Biochemist: The target is the POU-specific domain of POU domain, class 5, transcription factor 1 from Macaca mulatta: DIKALQKELEQFAKLLKQKRITLGYTQADVGLTLGVLFGKVFSQTTICRFEALQLSFKNMCKLRPLLQKWVEEAD

The starting binder is a nanobody: QLQLVESGGGLVQAGGSMRLSCAASGSIDRYVMGWHRQAPGKQRELVAAIFRRFTYYDDSVKGRFTISRDNTKNTVYLQMNSLKVEDTAVYYCARRSYTGADTKYWGQGTQVTVSS

Here is the predicted structure of the unmutated complex.
């Protein structure tokens, strides 16, 4: 169900933003952290667009599992 | 221009421990810092990296090596325990500068030799 997936992405983006701000990470810091975790650095702009739901649906779904790992490991 | 100076290398017997230091001439706080190594005839490989509270370790060193940093001293450390002859290499400190080109700054390297 595409509608359910879109709603889940909205909820996750809010969680990500709240956790990032609470821990004192900039969007650029998150992008650098993905480089440490997965070998590919993402730009501040890409993280910004993820949080704003402004990436394509395909790209939102591709980035979600990487950012999920960030949320789980950031403490 | 950033300068990175490694120290702490030398000769150690297998099973021993050694701590490498990397002093930076500028801030390391908001940068990914890493240790790489290059054995004779092999490609330089990433050993460990650190950014804030996040760390990465190559599978060959997990559980034996620990990367850490002291932002007040602009210094990165690599604690190496349970050393093996296979860990023999020149170890390089690096700072990744994220400007869209993924430019890295390297130190001169420090030799670590592990004898049986």
């Amino acid at each position: 169900d595409i509608k359910a997936l879109q709603k889940e992405l909205e909820q996750f983006a809010k969680l990500l933003k709240q956790k990032r701000i609470t821990l004192g990470y900039t969007q650029a810091d998150v992008g650098l952290t993905l480089g440490v975790l997965f070998g590919k650095v993402f730009s501040q702009t890409t993280i910004c667009r993820f949080e704003a739901l402004q990436l394509s649906f395909k790209n939102m779904c591709k980035l979600r599992p990487l950012l999920q790992k960030w949320v789980e490991e950031a403490d | 221009q950033l300068q990175l100076v490694e120290s702490g290398g030398g000769l150690v017997q297998a099973g021993g421990s050694m701590r490498l230091s990397c002093a930076a001439s500028g801030s390391i706080d908001r940068y990914v810092m890493g240790w790489h190594r290059q054995a004779p005839g092999k490609q330089r490989e990433l050993v460990a990296a650190i950014f804030r509270r996040f760390t990465y370790y190559d599978d060959s060193v997990k559980g034996r090596f620990t990367i850490s940093r002291d932002n007040t001293k602009n210094t990165v450390y690599l604690q190496m325990n349970s050393l093996k002859v296979e860990d023999t290499a020149v170890y390089y400190c690096a700072r990744r500068s994220y400007t869209g080109a993924d430019t890295k700054y390297w130190g001169q390297g420090t030799q670590v030799t592990v004898s049986s």

Where do they meet?

Structural biologist: All structures and binding outcomes here are computed predictions, not measurements. Numbering runs sequentially along each chain. The nanobody's CDR2 sets Phe51, Arg52 and Phe54 against a largely helical surface that includes target Tyr25, Asp29, Thr33, Leu37 and Trp70. Its Val32 in CDR1 and Tyr98 in CDR3 both reach target Leu32.

Biochemist: Does the binder substitution p.Tyr56Arg compromise recognition of the target?

Structural biologist: No, predicted recognition improves. In CDR2, tyrosine only grazes target Val36, whereas arginine rests against it and hydrogen-bonds to the Leu37 backbone, probably helped by its long reach. Binder Arg52 also gains a hydrogen bond to the target Leu23 backbone. This becomes the current lead, on which the next trial builds.

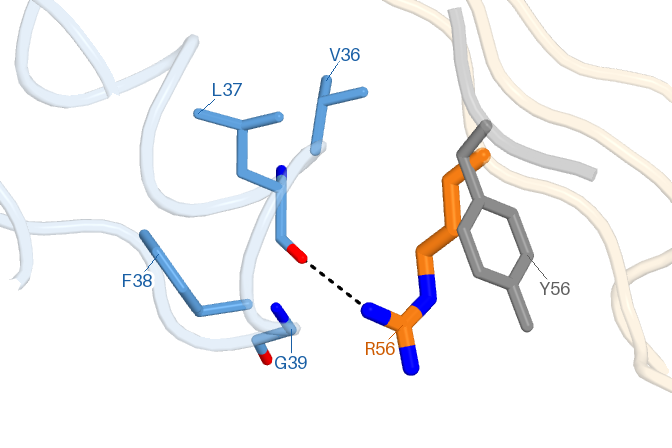
The p.Tyr56Arg site near target Val36 and Leu37, with the old side chain gray, the new one orange and target residues blue. Only one of the repeated predictions is pictured each time, with dashes for its possible hydrogen bonds; only those that persist from model to model count as bonds in the text.

Biochemist: What is the expected effect of p.Val32Ile + p.Phe51Met?

Structural biologist: It should enhance binding, and both are kept. Binder position 32 still contacts target Leu32 and Val36, and position 51 target Asp29, Leu32 and Thr33. The fit may be snugger, although binder Arg52 loses its bond to target Leu23 and its salt bridge with Asp29.

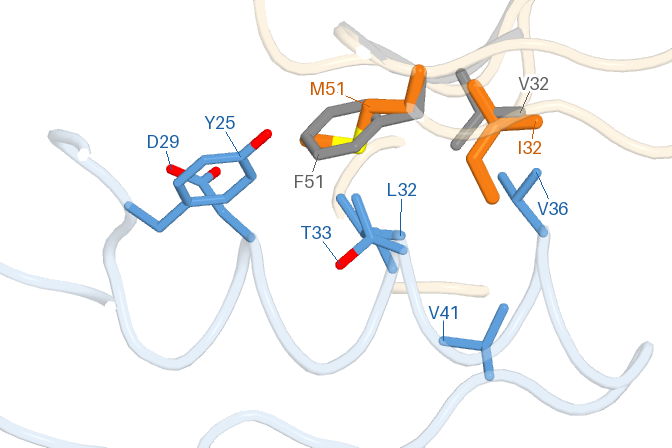
The p.Val32Ile + p.Phe51Met sites with target Asp29, Leu32, Thr33 and Val36.

Biochemist: Would p.Phe54Val + p.Thr55Lys disrupt binding?

Structural biologist: Yes, modelled binding weakens. Binder Phe54 nestles among target Tyr25, Thr33, Val36, Leu37, Trp70, Glu73 and Ala74, and valine misses Tyr25, Trp70 and Ala74. Position 55 skims target Val36 either way. I suspect the lost ring, but this trial cannot separate the substitutions.

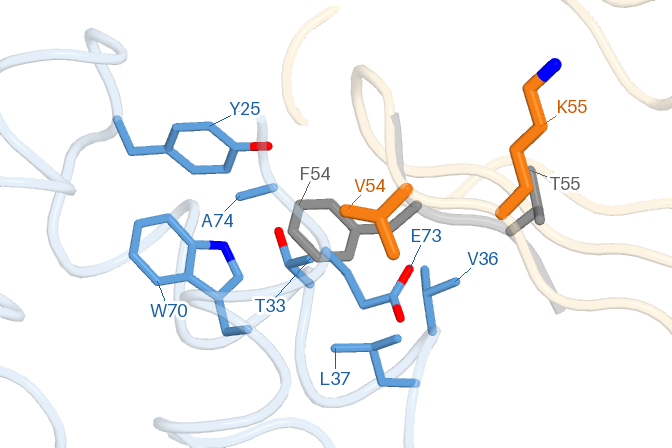
The p.Phe54Val + p.Thr55Lys sites with target Tyr25, Val36 and Trp70.

Biochemist: Is binding enhanced by p.Tyr98His?

Structural biologist: Yes, it is predicted to be, and His98 joins the current lead. Tyrosine lies against target Leu32, while the smaller histidine hardly reaches it, so the contacts don't explain the gain.

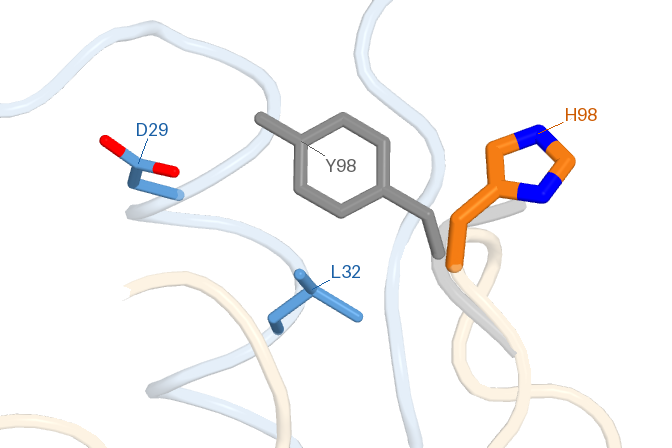
The p.Tyr98His site with target Asp29 and Leu32.

Biochemist: Is the effect of p.Phe54Pro + p.Thr99Leu on affinity positive, negative or null?

Structural biologist: Strongly negative, by prediction. No reliable pose emerges, so the new contacts are unknown. Proline removes the aromatic ring and may distort CDR2, while binder Thr99 only brushes target Leu32 and Val41 in the current lead. Either substitution could contribute.

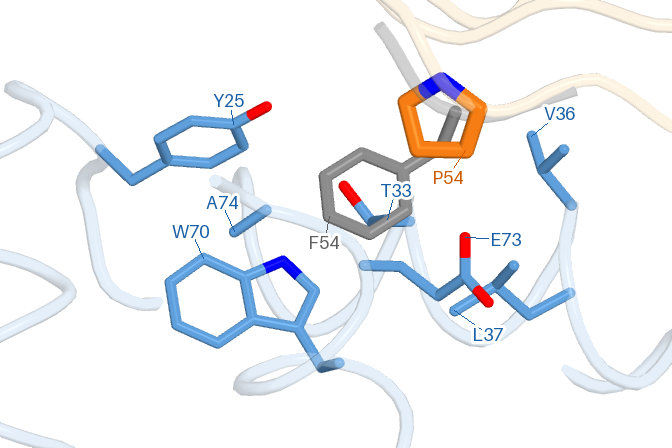
The p.Phe54Pro site with target Tyr25, Leu37 and Trp70.

Biochemist: Would p.Phe54His + p.Thr55Met bind more weakly than the current lead, or more strongly?

Structural biologist: Much more weakly, the prediction says. Histidine keeps most of phenylalanine's contacts and adds hydrogen bonds to target Tyr25 and the Trp70 and Ala74 backbones, while methionine just grazes target Val36 and Leu37. Burying a polar ring may cost more than those bonds repay, though methionine's share is unknown.

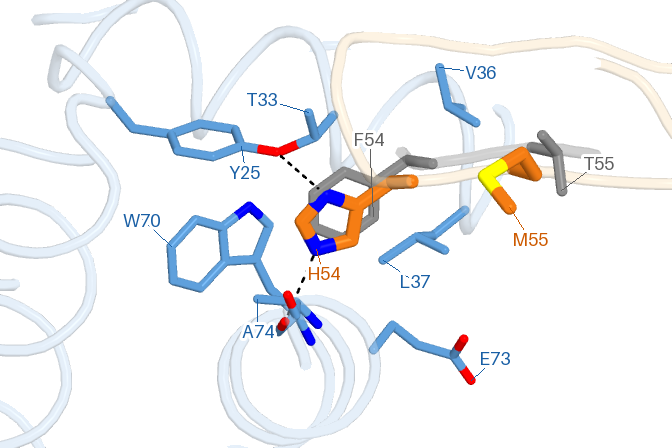
The p.Phe54His + p.Thr55Met sites with target Tyr25, Trp70 and Ala74.

Biochemist: Does p.Gly100Asn compromise recognition?

Structural biologist: No, computed recognition is about the same. This CDR3 position gives up faint contacts with target Leu32 and Val41, which binder His98 and Arg96 respectively take up, perhaps compensating. The current lead keeps glycine.

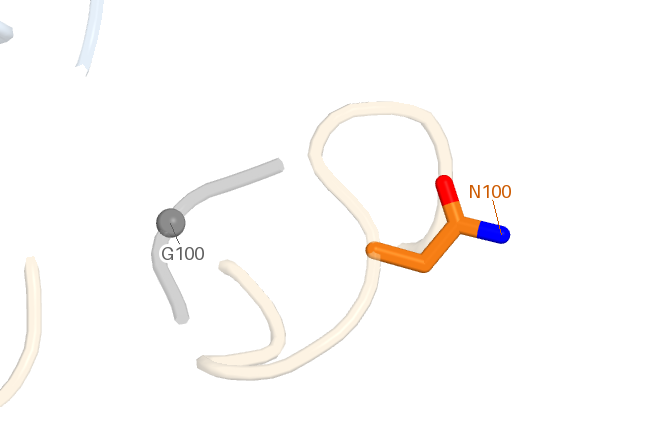
The p.Gly100Asn site, with the old binder laid onto the new pose and no target residue close enough to draw.

Biochemist: Briefly, what should p.Phe54Leu do?

Structural biologist: It is expected to diminish binding greatly. Leucine retains target Thr33, Leu37 and Glu73 but loses Tyr25, Val36, Trp70 and Ala74. This isolates position 54 and suggests that hydrophobicity alone is insufficient: spanning the patch seems to take a broad aromatic ring.

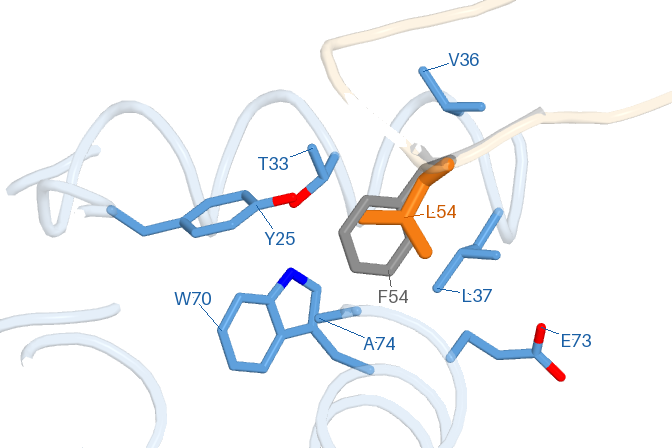
The p.Phe54Leu site with target Tyr25, Thr33, Leu37 and Trp70.

Biochemist: Would p.Gly100Met disrupt binding?

Structural biologist: Yes, predicted binding falls. Glycine's light touch on target Leu32 and Val41 goes, and methionine finds no lasting contact. Neither does the tolerated asparagine, so that loss alone cannot explain the result.

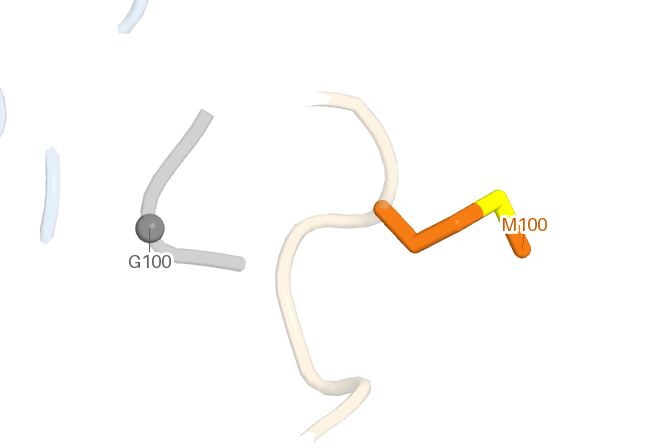
The p.Gly100Met site, with the old binder superimposed on the new pose and no target residue within drawing range.

Biochemist: Is binding enhanced by p.Phe54Val + p.Gly100Val?

Structural biologist: No, it is sharply diminished in the model. Binder Val54 again misses target Tyr25, Trp70 and Ala74, and binder Val100 makes no stable contact. That fits a need for the ring, although both substitutions may matter.

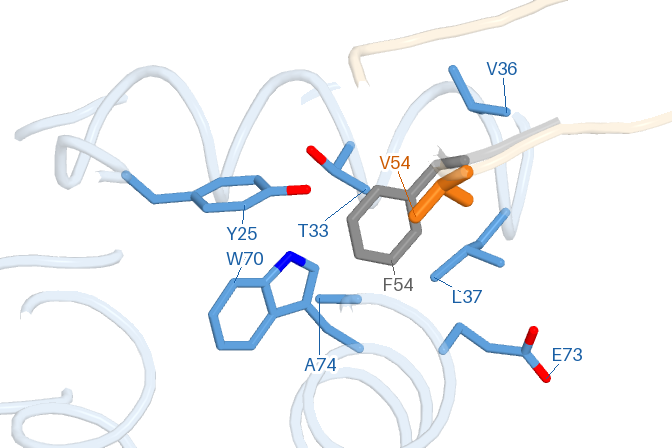
The p.Phe54Val site with target Tyr25, Trp70 and Ala74.

Biochemist: Is p.Arg30Lys + p.Arg56Tyr positive, negative or null for affinity?

Structural biologist: The computed effect is strongly negative. In CDR1, lysine preserves Arg30's salt bridge to target Asp29 but not its packing there. Binder Arg56 now hydrogen-bonds to the target Val36 backbone, and tyrosine contacts that residue without the bond. Both losses plausibly count.

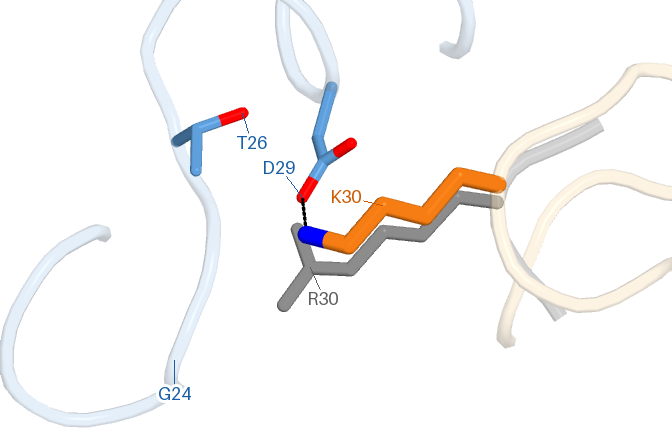
The p.Arg30Lys site with target Gly24, Thr26 and Asp29.

Biochemist: Would p.Arg56Ile make binding weaker or stronger?

Structural biologist: Far weaker, as modelled. Isoleucine still leans on target Val36, but its side chain cannot donate a hydrogen bond. Together with the tyrosine results, this suggests that arginine's hold on the target backbone matters.

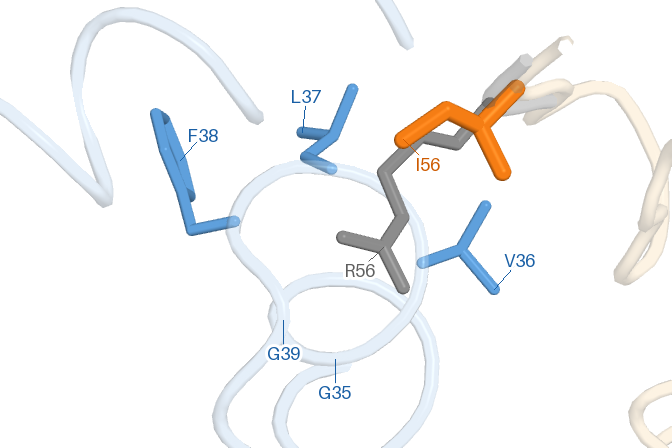
The p.Arg56Ile site with target Val36 and Leu37.

Biochemist: Does p.Arg52Leu compromise recognition?

Structural biologist: Yes, predicted recognition suffers badly. Leucine contacts target Tyr25 and Asp29 but forfeits arginine's hydrogen bond to the target Gly24 backbone, and binder Arg30 loses its packing against Asp29. The target loop around Gly24 apparently favors a hydrogen-bond donor.

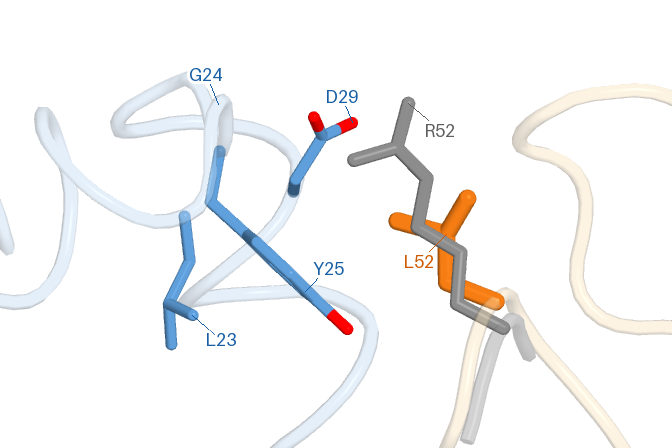
The p.Arg52Leu site with target Gly24, Tyr25 and Asp29.

Biochemist: What effect is expected from p.His98Ala?

Structural biologist: Essentially none is expected, so histidine stays. Both residues only skim target Leu32. The earlier gain may therefore owe more to removing tyrosine than to adding histidine.

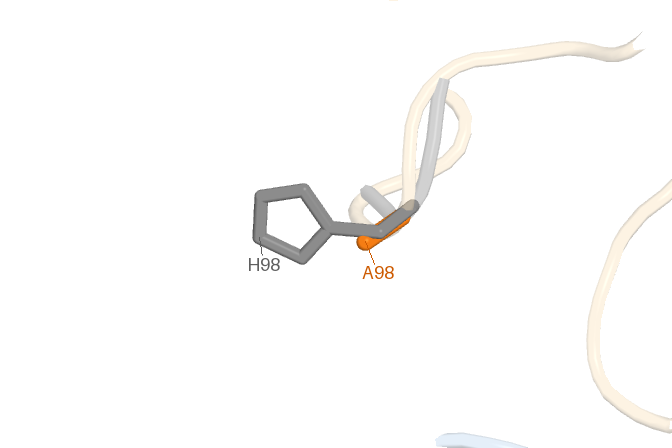
The p.His98Ala site, with no target residue near enough to draw.

Biochemist: Would p.Arg30Lys + p.Met51Phe disrupt binding?

Structural biologist: Yes, computed binding declines. Binder Lys30 lets go of target Asp29, which pairs with binder Arg52 instead. Phenylalanine keeps methionine's partners, but binder Phe54 loses target Val36. This trial alone cannot divide the cost.

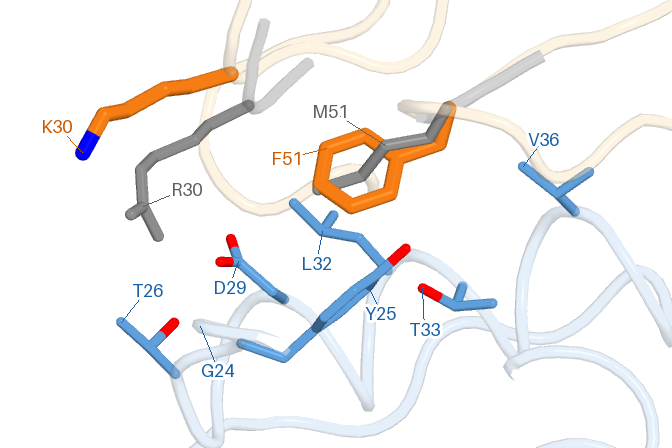
The p.Arg30Lys + p.Met51Phe sites with target Asp29, Leu32, Thr33 and Val36.

Biochemist: Is binding enhanced by p.Arg53Gly?

Structural biologist: No, it is predicted to diminish. This CDR2 arginine lies against target Ala74 and hydrogen-bonds to its backbone, whereas glycine merely brushes target Tyr25. A positive donor probably suits the free carbonyls at that helix end, and glycine may also loosen the loop.

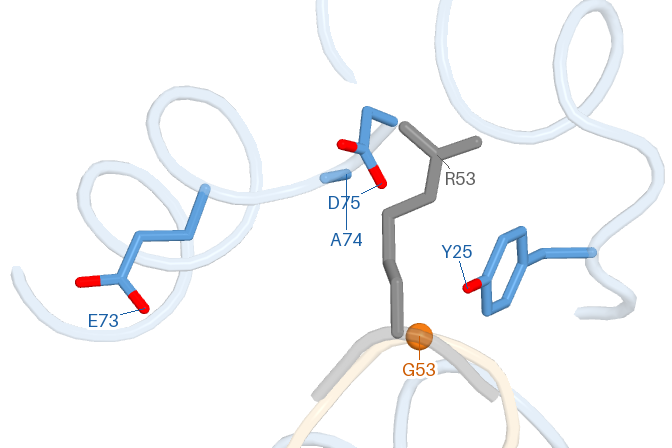
The p.Arg53Gly site with target Tyr25 and Ala74.

Biochemist: Is p.Met51Phe alone positive, negative or null?

Structural biologist: Negative for predicted affinity. Both side chains meet target Asp29, Leu32 and Thr33, but binder Phe54 again loses target Val36. Flexible methionine may let that nearby ring settle better, which supports its part in the earlier paired gain.

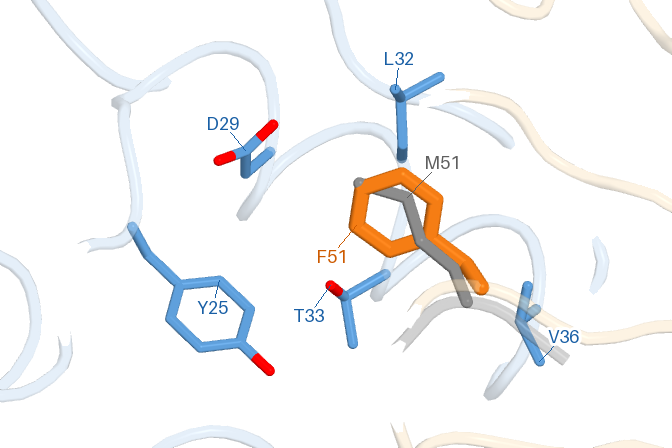
The p.Met51Phe site with target Asp29, Leu32, Thr33 and Val36.

Biochemist: Would p.Arg30Lys alone bind more weakly or more strongly?

Structural biologist: More weakly, in the model. The salt bridge to target Asp29 survives, but the packing goes. Arginine's flat guanidinium group seems to offer something beyond charge.

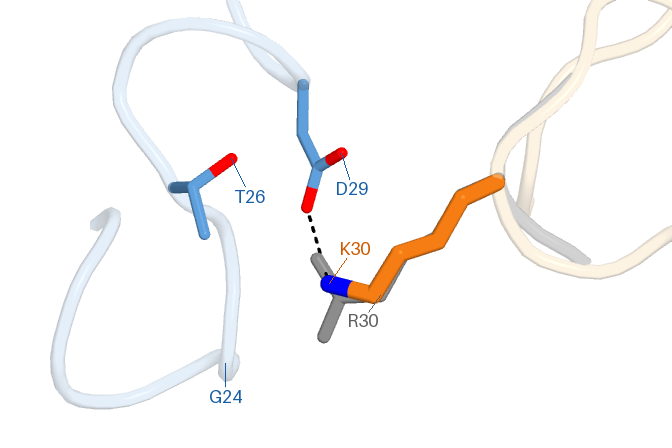
The p.Arg30Lys site beside target Thr26 and Asp29.

Biochemist: Does p.Ala49Met compromise recognition?

Structural biologist: No, modelled recognition is essentially unaffected. In CDR2, methionine turns alanine's glancing contact with target Val36 into fuller packing without evident benefit, so alanine stays.

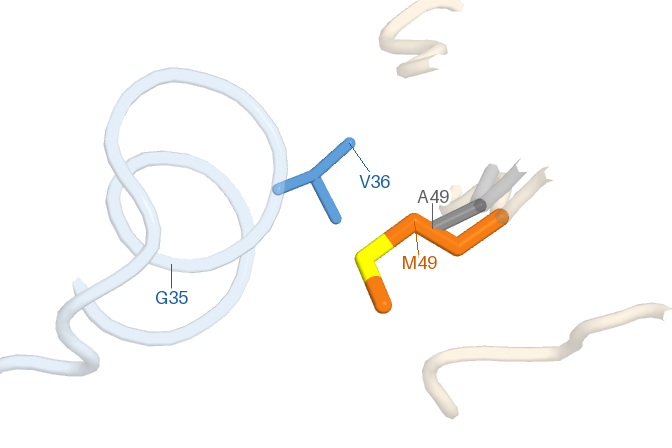
The p.Ala49Met site with target Gly35 and Val36.

Biochemist: Which design comes out best overall?

Structural biologist: The one carrying p.Val32Ile + p.Phe51Met + p.Tyr56Arg + p.Tyr98His, predicted to bind far better than the start: QLQLVESGGGLVQAGGSMRLSCAASGSIDRYIMGWHRQAPGKQRELVAAIMRRFTRYDDSVKGRFTISRDNTKNTVYLQMNSLKVEDTAVYYCARRSHTGADTKYWGQGTQVTVSS

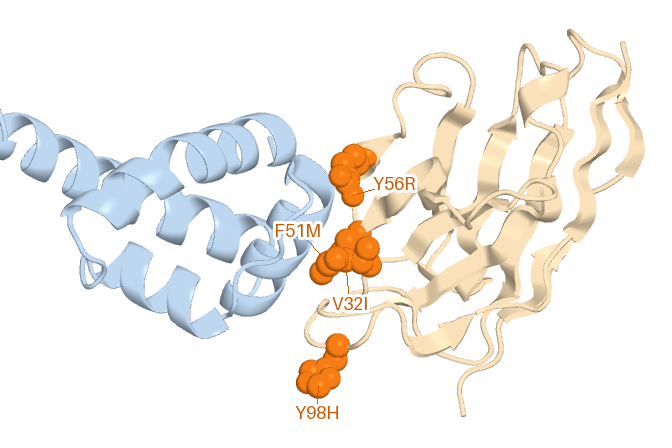
The whole final complex, with the target pale blue, the binder pale orange and side chains that differ from the start as orange spheres.

Biochemist: What does this target want from a binder?

Structural biologist: The predictions favor a hydrophobic center bordered by arginines, mostly from CDR2. Binder Phe54 spans the patch around target Tyr25, Leu37 and Trp70, with flexible Met51 nearby. Binder Ile32 covers target Leu32 and Val36, though its own contribution is never isolated. Binder Arg52, Arg53 and Arg56 hydrogen-bond to the target backbone at Gly24, Ala74 and Val36 respectively, while binder Arg30 pairs with target Asp29.

On the binder, the predictions argue against aliphatic or polar replacements at 54, phenylalanine at 51, tyrosine at 98, methionine at 100, and giving up those arginines, even for lysine at 30. Extra contacts do not suffice, since the salt bridge from binder Arg52 to target Asp29 returns in several poorer variants. Positions 49 and 98 allow some latitude, but the favored designs keep the phenylalanine at 54 and its surrounding arginines.